The target is the putative HTH-type transcriptional regulator YddM, from Enterobacterales.

Target sequence: MRQFKISHPGEIIARDLEDLGVSGRRFALNIGVTPATVSRFLAGKTALTPTLAIRIAAALGSTPEFWLRLQSA

Starting nanobody binder, numbered sequentially along the chain: EVQLVESGGGVVQPGGSLRLSCAASGFTLSRYIMYWYRQAAGIERELIASILPGGSTFYVDSVKGRFTISRDNSENTMYLQMNSLRAEDTGLYYCTAFYNPTLFGPGGPGKEYWGQGTLVTVSS

The predicted pose of the binder on its target:
């Protein structure tokens, strides 16, 4: 079970990508965002923006609203 | 043939529990991002929980601590355990599966599959 009490959505996504062998660079290319921006987000150093939430929803599914609500929790 | 079939819905009293199942056929769900949505009458459907291919889970605040999403890859089935049910949890519950092969594989267009839904009614 990969369920953890992590408050930042970027850190949760990073752990899942690591388990799947997907690099942050590959994720950045998929969502159309610079590797630097993705690196800071996945490390939990920057907040999820509406623009980034749209890109994440396109890559992982669901809605941008879901990803933003997850951050505010 | 690719299908997602929800089951386990029913009528339950407030405070009760239900376990929903989402059985996949025609594909192996372990590489898919899986979601639960619900839709009350006259309202837009709401995403309530997700489980990522690596096993990480997410919940919206309204169900956090009450609902638990899980996946059994050997049964090719996703579950939603719903505890402490409330009247506002009433609705049609859908499971979905999303795969982005560019992110998780050799490339290609992403695919999204939807079940037909299972009805949950919470009433006294």
């Amino acid at each position: 079970m990969r369920q953890f009490k992590i408050s930042h959505p970027g850190e949760i996504i990073a752990r899942d990508l690591e388990d799947l062998g997907v690099s942050g660079r590959r994720f950045a290319l998929n969502i159309g965002v610079t590797p630097a921006t993705v690196s800071r987000f996945l490390a939990g150093k920057t907040a999820l923006t509406p623009t980034l939430a749209i890109r994440i929803a396109a890559a992982l599914g669901s809605t941008p609203e879901f990803w933003l609500r997850l951050q505010s929790a | 043939e690719v299908q997602l079939v929800e089951s386990g819905g029913g009528v339950v009293q407030p405070g009760g529990s239900l376990r929903l199942s989402c059985a996949a056929s025609g594909f192996t769900l372990s590489r898919y991002i899986m979601y639960w949505y619900r839709q009350a009458a006259g309202i837009e459907r709401e995403l309530i929980a997700s489980i990522l291919p690596g096993g990480s889970t997410f919940y919206v605040d309204s169900v956090k601590g009450r609902f638990t999403i899980s996946r059994d890859n050997s049964e090719n089935t996703m579950y939603l355990q719903m505890n402490s049910l409330r009247a506002e949890d009433t609705g049609l519950y859908y499971c979905t599966a999303f795969y982005n092969p560019t992110l998780f594989g050799p490339g290609g267009p992403g695919k999204e599959y939807w079940g037909q839904g299972t009805l949950v009614t919470v009433s006294s």

All structures and binding outcomes here are computed predictions, and none comes from an experiment.

## Step 1: positions 54 and 58

Binder G54 makes a backbone hydrogen bond to target D16, while binder F58 rests against target I12, F66, W67 and L70. What follows from changing G to R at position 54 and F to Y at position 58?

Prediction: Binding is greatly improved in the model, and this variant becomes the parent, the design on which further changes are made. The pose shifts. Binder R54 lies against target D19 and hydrogen bonds to it through the backbone, while binder Y58 keeps the old contacts except target W67. Binder I33, Y37 and L52 gain contacts with target L20, T63 and D19 respectively, and the backbone bonds from binder positions 54 to 56 to target D16 disappear. Arginine may suit this acidic patch, though neither change is tested alone.

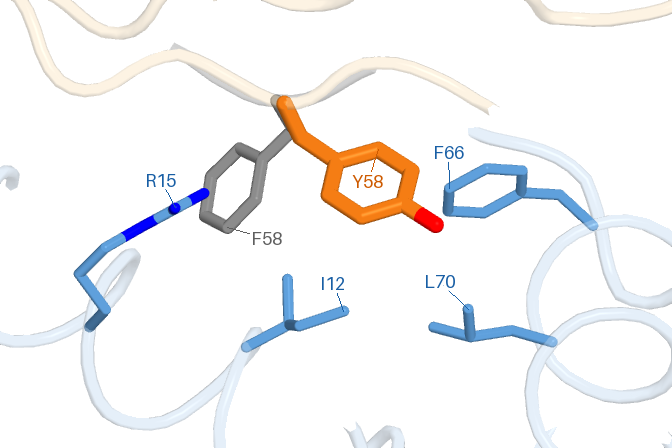
F to Y at position 58 near target I12, F66 and L70, with the old binder laid onto the new pose, the old side chain gray, the new one orange and target residues blue. The close-ups each come from a single predicted structure, whose polar contacts are dashed; the text counts only contacts that most of the models share.

## Step 2: positions 35 and 103

Binder Y35 hydrogen bonds to the backbone of target L60 and touches target G61 and S62; binder L103 meets target V22 and N30. How do Y to L at position 35 and L to F at position 103 fare?

Prediction: The pair is predicted to be strongly deleterious, so the parent stays. The model cannot place the variant reliably. Leucine lacks tyrosine's hydroxyl, making a lost hydrogen bond one plausible cause.

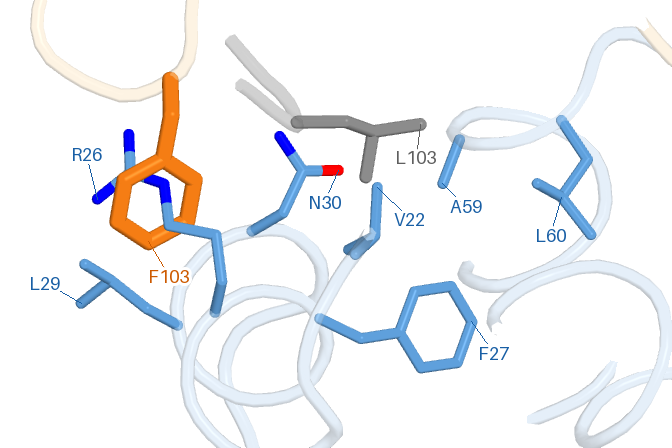
L to F at position 103, overlaid on the parent's pose near target V22, F27 and N30.

## Step 3: positions 52 and 54

Binder L52 sits against target D16, D19 and L20, and binder R54 also engages target D19. What happens with L to D at position 52 and R to G at position 54?

Prediction: Predicted binding is sharply reduced, and neither change is kept. No dependable pose emerges, but adding a negative charge and removing a positive one beside two target aspartates probably creates repulsion.

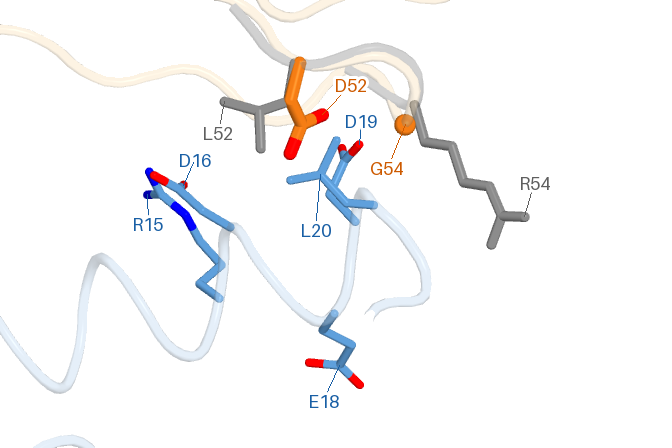
L to D at position 52 and R to G at position 54, overlaid on the parent's pose near target D16, D19 and L20.

## Step 4: positions 98 and 105

In the binder's CDR3 loop, F98 covers target A59, L60 and G61, while binder G105 only grazes target R26. What comes of F to L at position 98 and G to L at position 105?

Prediction: This variant is far less likely to bind, by the model, and is dropped. Its placement is uncertain. Leucine may cover the target less well than a flat ring, or replacing glycine may strain the loop.

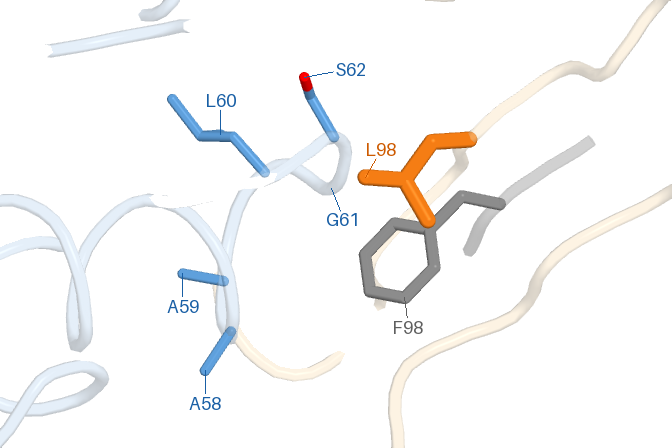
F to L at position 98, beside target A59, L60 and G61.

## Step 5: positions 52 and 58

Binder L52 contacts target D16, D19 and L20, and binder Y58 contacts target I12, F66 and L70. What is the effect of L to G at position 52 and Y to R at position 58?

Prediction: The changes are predicted to impair binding severely, and the parent stands. With no trustworthy structure, the reason is an inference: glycine removes a packing side chain, and arginine brings charge to a hydrophobic patch.

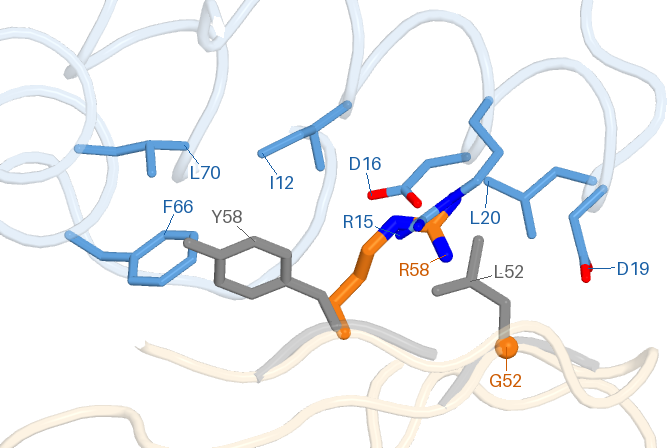
L to G at position 52 and Y to R at position 58, overlaid on the parent's pose near target I12, D16, L20 and F66.

## Step 6: positions 98 and 103

Binder F98 lies over target A59 to G61, and binder L103 leans on target V22 and N30. How does the model respond to F to V at position 98 and L to N at position 103?

Prediction: Predicted binding falls steeply, so both are discarded. The model settles on no clear arrangement. A smaller side chain at one site and a polar one at the other likely thin out the hydrophobic contact from CDR3.

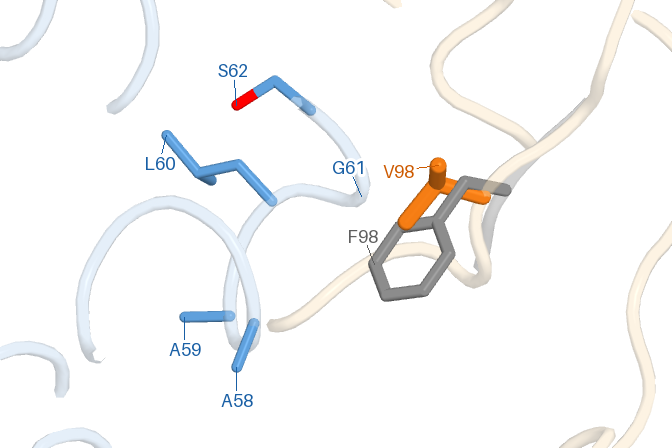
F to V at position 98, overlaid on the parent's pose near target A59, L60 and G61.

## Step 7: positions 100 and 103

Binder N100 hydrogen bonds to target N30 and the backbone of target A59, near where binder L103 meets target V22 and N30. What about N to L at position 100 and L to T at position 103?

Prediction: Together they are predicted to be highly deleterious, and the parent is retained. The binding geometry is unresolved. Leucine cannot reproduce the amide's hydrogen bonds, and threonine offers less nonpolar surface, so either could contribute.

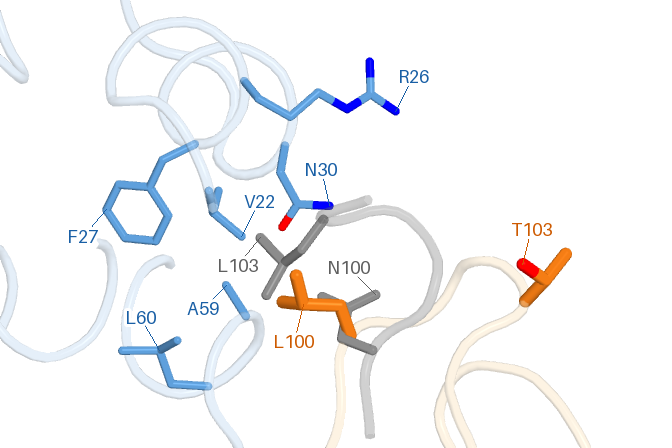
N to L at position 100 and L to T at position 103, overlaid on the parent's pose near target V22, N30 and A59.

## Step 8: positions 105 and 112

Binder G105 and E112 make only glancing contact with target R26 and G61, respectively. What do G to A at position 105 and E to L at position 112 do?

Prediction: Predicted binding is essentially unchanged, and the parent stays. Both new residues still just brush the target, and binder S56 loses contact with target R15. These positions seem peripheral enough to tolerate these substitutions.

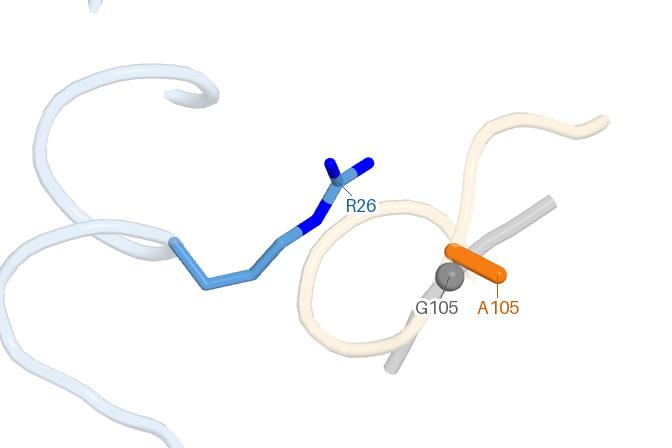
G to A at position 105, beside target R26.

## Step 9: positions 33 and 35

In CDR1, binder I33 touches target L20 and L60, while binder Y35 bonds to the backbone of target L60 and covers target G61 and S62. What results from I to D at position 33 and Y to N at position 35?

Prediction: The model makes binding much less likely, and the pair is set aside. No reliable complex is obtained. Aspartate between two leucines would probably be costly to bury, and asparagine may be too short to replace tyrosine's hydrogen bond.

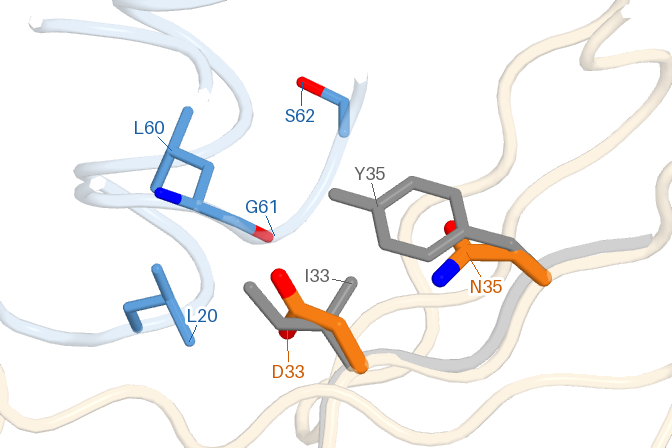
I to D at position 33 and Y to N at position 35, overlaid on the parent's pose near target L20, L60 and G61.

## Step 10: positions 58 and 106

Binder Y58 rests on target I12, F66 and L70, whereas binder P106 has no consistent target contact. How do Y to I at position 58 and P to Y at position 106 fare?

Prediction: The pair is predicted to be beneficial, and both changes enter the new parent. Binder I58 keeps those contacts and adds target W67, while binder Y106 finds no steady partner. A branched, nonpolar side chain may fit this hydrophobic patch better, although an effect of position 106 on loop shape cannot be excluded.

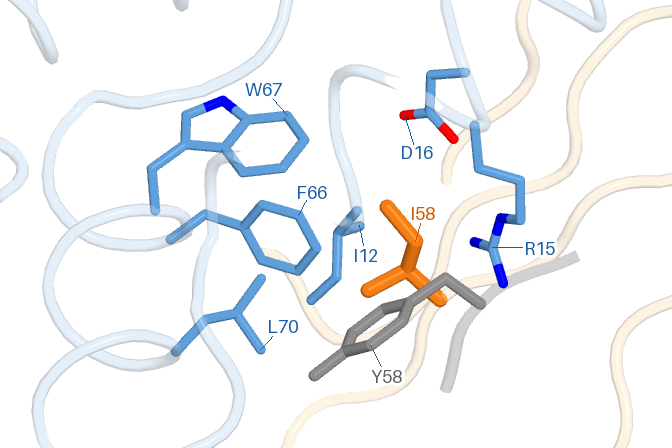
Y to I at position 58, among target I12, F66, W67 and L70.

## Step 11: positions 52 and 54

Binder L52 touches target D16, D19 and L20. Binder R54 lies against target D19 and, besides its earlier hydrogen bond, now bonds to that residue's backbone. What follows from L to I at position 52 and R to G at position 54?

Prediction: Predicted binding is greatly reduced, leaving the parent in place. The pose is too uncertain to interpret. Losing arginine's contact with target D19 is a likely cause, but isoleucine's different branching may also matter.

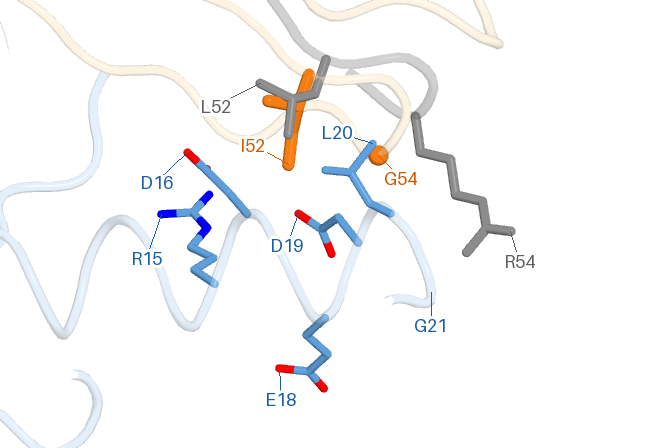
L to I at position 52 and R to G at position 54, near target D16, D19 and L20.

## Step 12: positions 53 and 103

Binder P53 touches target L20, and in this parent binder L103 nestles against target V22, F27 and N30. What happens with P to Y at position 53 and L to Y at position 103?

Prediction: These changes are predicted to impair binding heavily and are not kept. The model offers no convincing placement. Replacing proline could reshape CDR2, or either tyrosine could fit its site poorly.

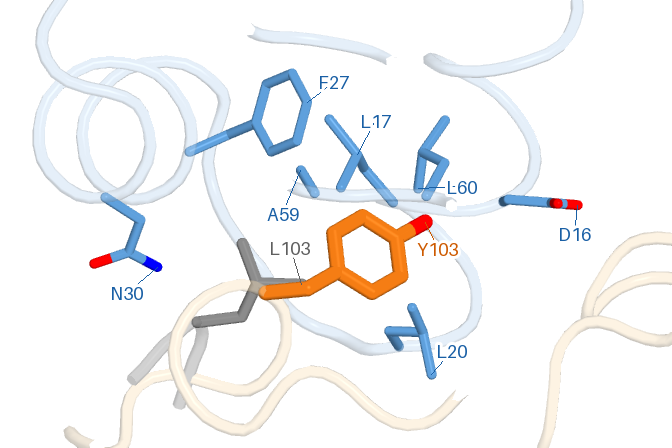
L to Y at position 103, near target L20, F27, N30 and L60.

## Step 13: positions 52 and 104

Binder L52 lies against target D16, D19 and L20, and binder F104 against target L20 and V22. What is the effect of L to R at position 52 and F to M at position 104?

Prediction: The variant is far less likely to bind, by the model, so the parent remains. Binder R52 forms a salt bridge with target D16 but leaves target L20. Binder M104 keeps the old contacts and adds a backbone hydrogen bond to target R26. Elsewhere, binder Y35 gains a bond to the backbone of target S62, and binder I58 loses target L70. The new polar bonds apparently fail to repay the lost hydrophobic packing.

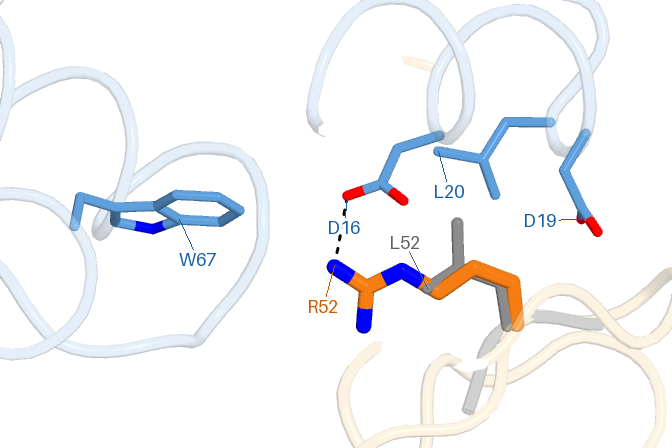
L to R at position 52, near target D16, D19 and L20.

## Step 14: positions 59 and 100

Binder Y59 just brushes target L70, while binder N100 hydrogen bonds to target N30 and the backbone of target A59. What comes of Y to F at position 59 and N to S at position 100?

Prediction: The pair is predicted to be strongly deleterious and is dropped. Binder F59 has no lasting contact, and binder S100 touches target A59 but makes neither hydrogen bond. Serine is probably too short to bridge the two sites, and a new backbone bond from binder T102 to target N30 does not appear to compensate.

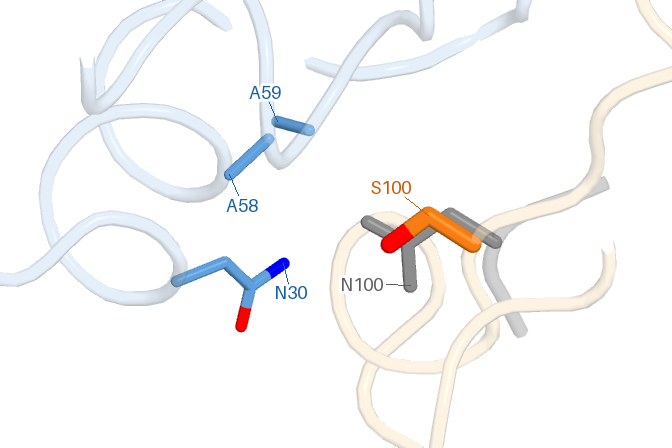
N to S at position 100, near target N30, A58 and A59.

## Step 15: positions 53 and 54

Binder P53 rests on target L20, and binder R54 holds target D19 through packing and hydrogen bonds. What about P to I at position 53 and R to G at position 54?

Prediction: Predicted binding drops sharply, and the parent stands. Binder I53 still touches target L20, but the pose shifts, and the backbone of binder positions 53 to 56 bonds to target D16. Binder I33, Y37 and L52 lose the contacts gained in step 1. This return toward the starting arrangement suggests that R54 supports the parent's pose, though the loss of proline may contribute.

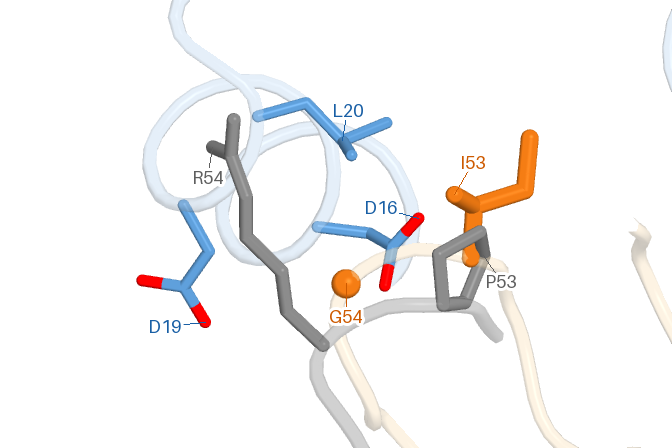
P to I at position 53 and R to G at position 54, with the old binder laid onto the new pose near target D16, D19 and L20.

## Step 16: positions 59 and 103

Binder Y59 skims target L70, and binder L103 contacts target V22, F27 and N30. How does the model respond to Y to V at position 59 and L to W at position 103?

Prediction: Predicted binding is reduced, though less drastically than in the previous step, and neither change is kept. Binder V59 makes no stable contact. Binder W103 reaches target L20, V22 and L60 and hydrogen bonds to the backbone of target A59, but gives up target F27 and N30. Binder N100 also loses its bond to target N30, so the large ring may fit at its neighbor's expense.

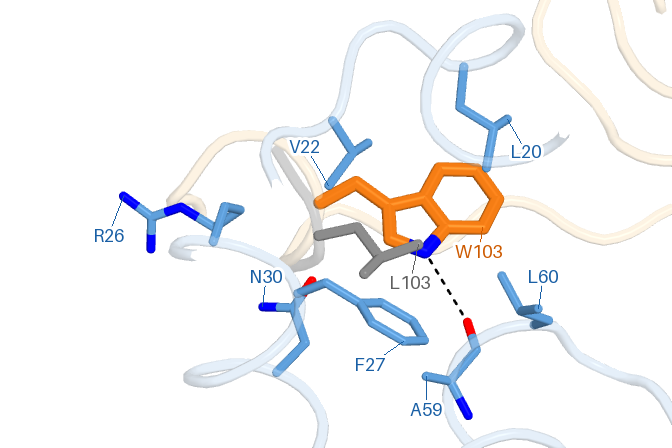
L to W at position 103, near target L20, V22, N30, A59 and L60.

## Step 17: positions 59 and 98

Binder Y59 scarcely reaches target L70, while binder F98 spans target A59, L60 and G61. What do Y to D at position 59 and F to I at position 98 do?

Prediction: They are predicted to impair binding greatly, so the parent is retained. No well-defined pose results. As in steps 4 and 6, losing the aromatic ring at position 98 may be responsible, but each of these variants carries a second change.

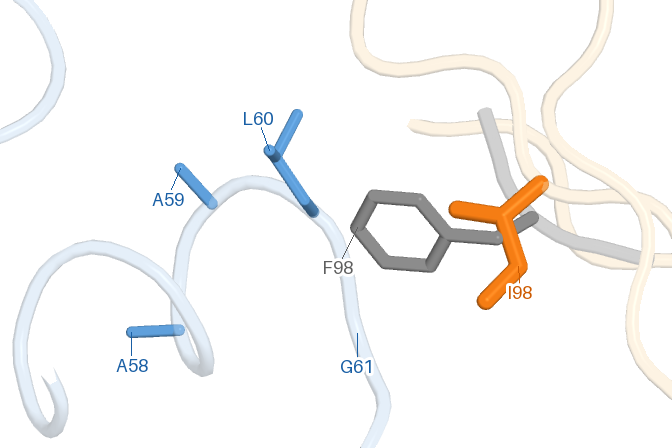
F to I at position 98, beside target A59, L60 and G61.

## Step 18: positions 55 and 56

Binder G55 and S56 both make backbone hydrogen bonds to target D19, and the serine adds packing and a side-chain hydrogen bond there. What results from G to N at position 55 and S to K at position 56?

Prediction: By the model, this variant is much less likely to bind, and the parent stays. Binder K56 forms a salt bridge with target D16, but both positions let go of target D19, and binder T57 loses its backbone bond to target R15. Small residues probably let this turn wrap closely around the aspartate.

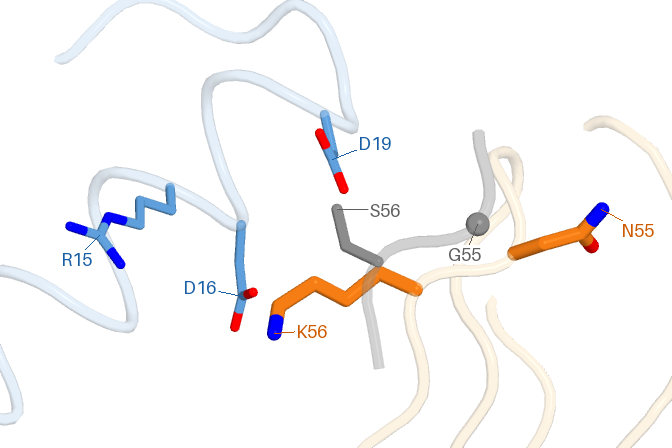
G to N at position 55 and S to K at position 56, near target R15, D16 and D19.

## What the predictions favor

The best design overall is the parent from step 10. It carries G to R at position 54, F to I at position 58 and P to Y at position 106. Its predicted binding is greatly improved over the start, and its interface is modelled with confidence.

Final sequence: EVQLVESGGGVVQPGGSLRLSCAASGFTLSRYIMYWYRQAAGIERELIASILPRGSTIYVDSVKGRFTISRDNSENTMYLQMNSLRAEDTGLYYCTAFYNPTLFGYGGPGKEYWGQGTLVTVSS

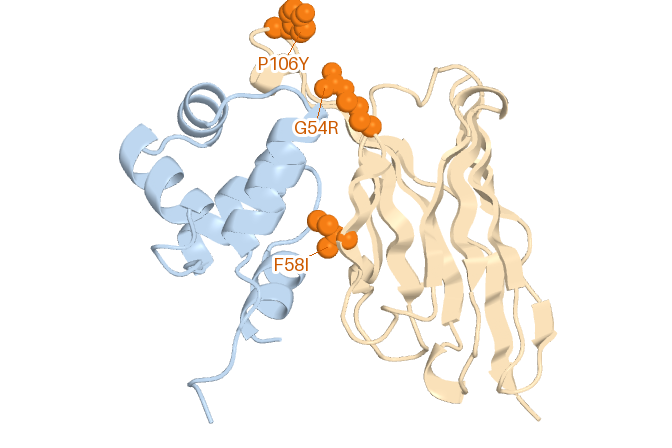
The whole final complex, with the target pale blue, the binder pale orange and side chains that differ from the start as orange spheres.

Because the changes come in pairs, preferences at single positions are inferences. Around target D19, the predictions favor a hydrogen-bonding CDR2 turn of R54 followed by the small G55 and S56. Nearby they favor nonpolar side chains: binder I33, L52 and P53 against target L20, and binder I58 against target I12, F66, W67 and L70. The binder's framework residues L47 and V60 also meet target F66, though neither is varied.

Along target A59 to S62, the predictions favor the aromatic binder residues Y35 and F98, with the amide of binder N100 linking target A59 and N30. Binder L103 and F104 supply hydrophobic cover around target V22. Binder positions 105 and 112 appear to accept at least some substitution.

The predictions argue against charge on the hydrophobic patches, an acidic residue beside target D16 and D19, a smaller aliphatic residue at binder position 98, and bulk at binder positions 55 and 56. They also disfavor giving up close packing or the hydrogen bonds around target D19 in exchange for a salt bridge to target D16.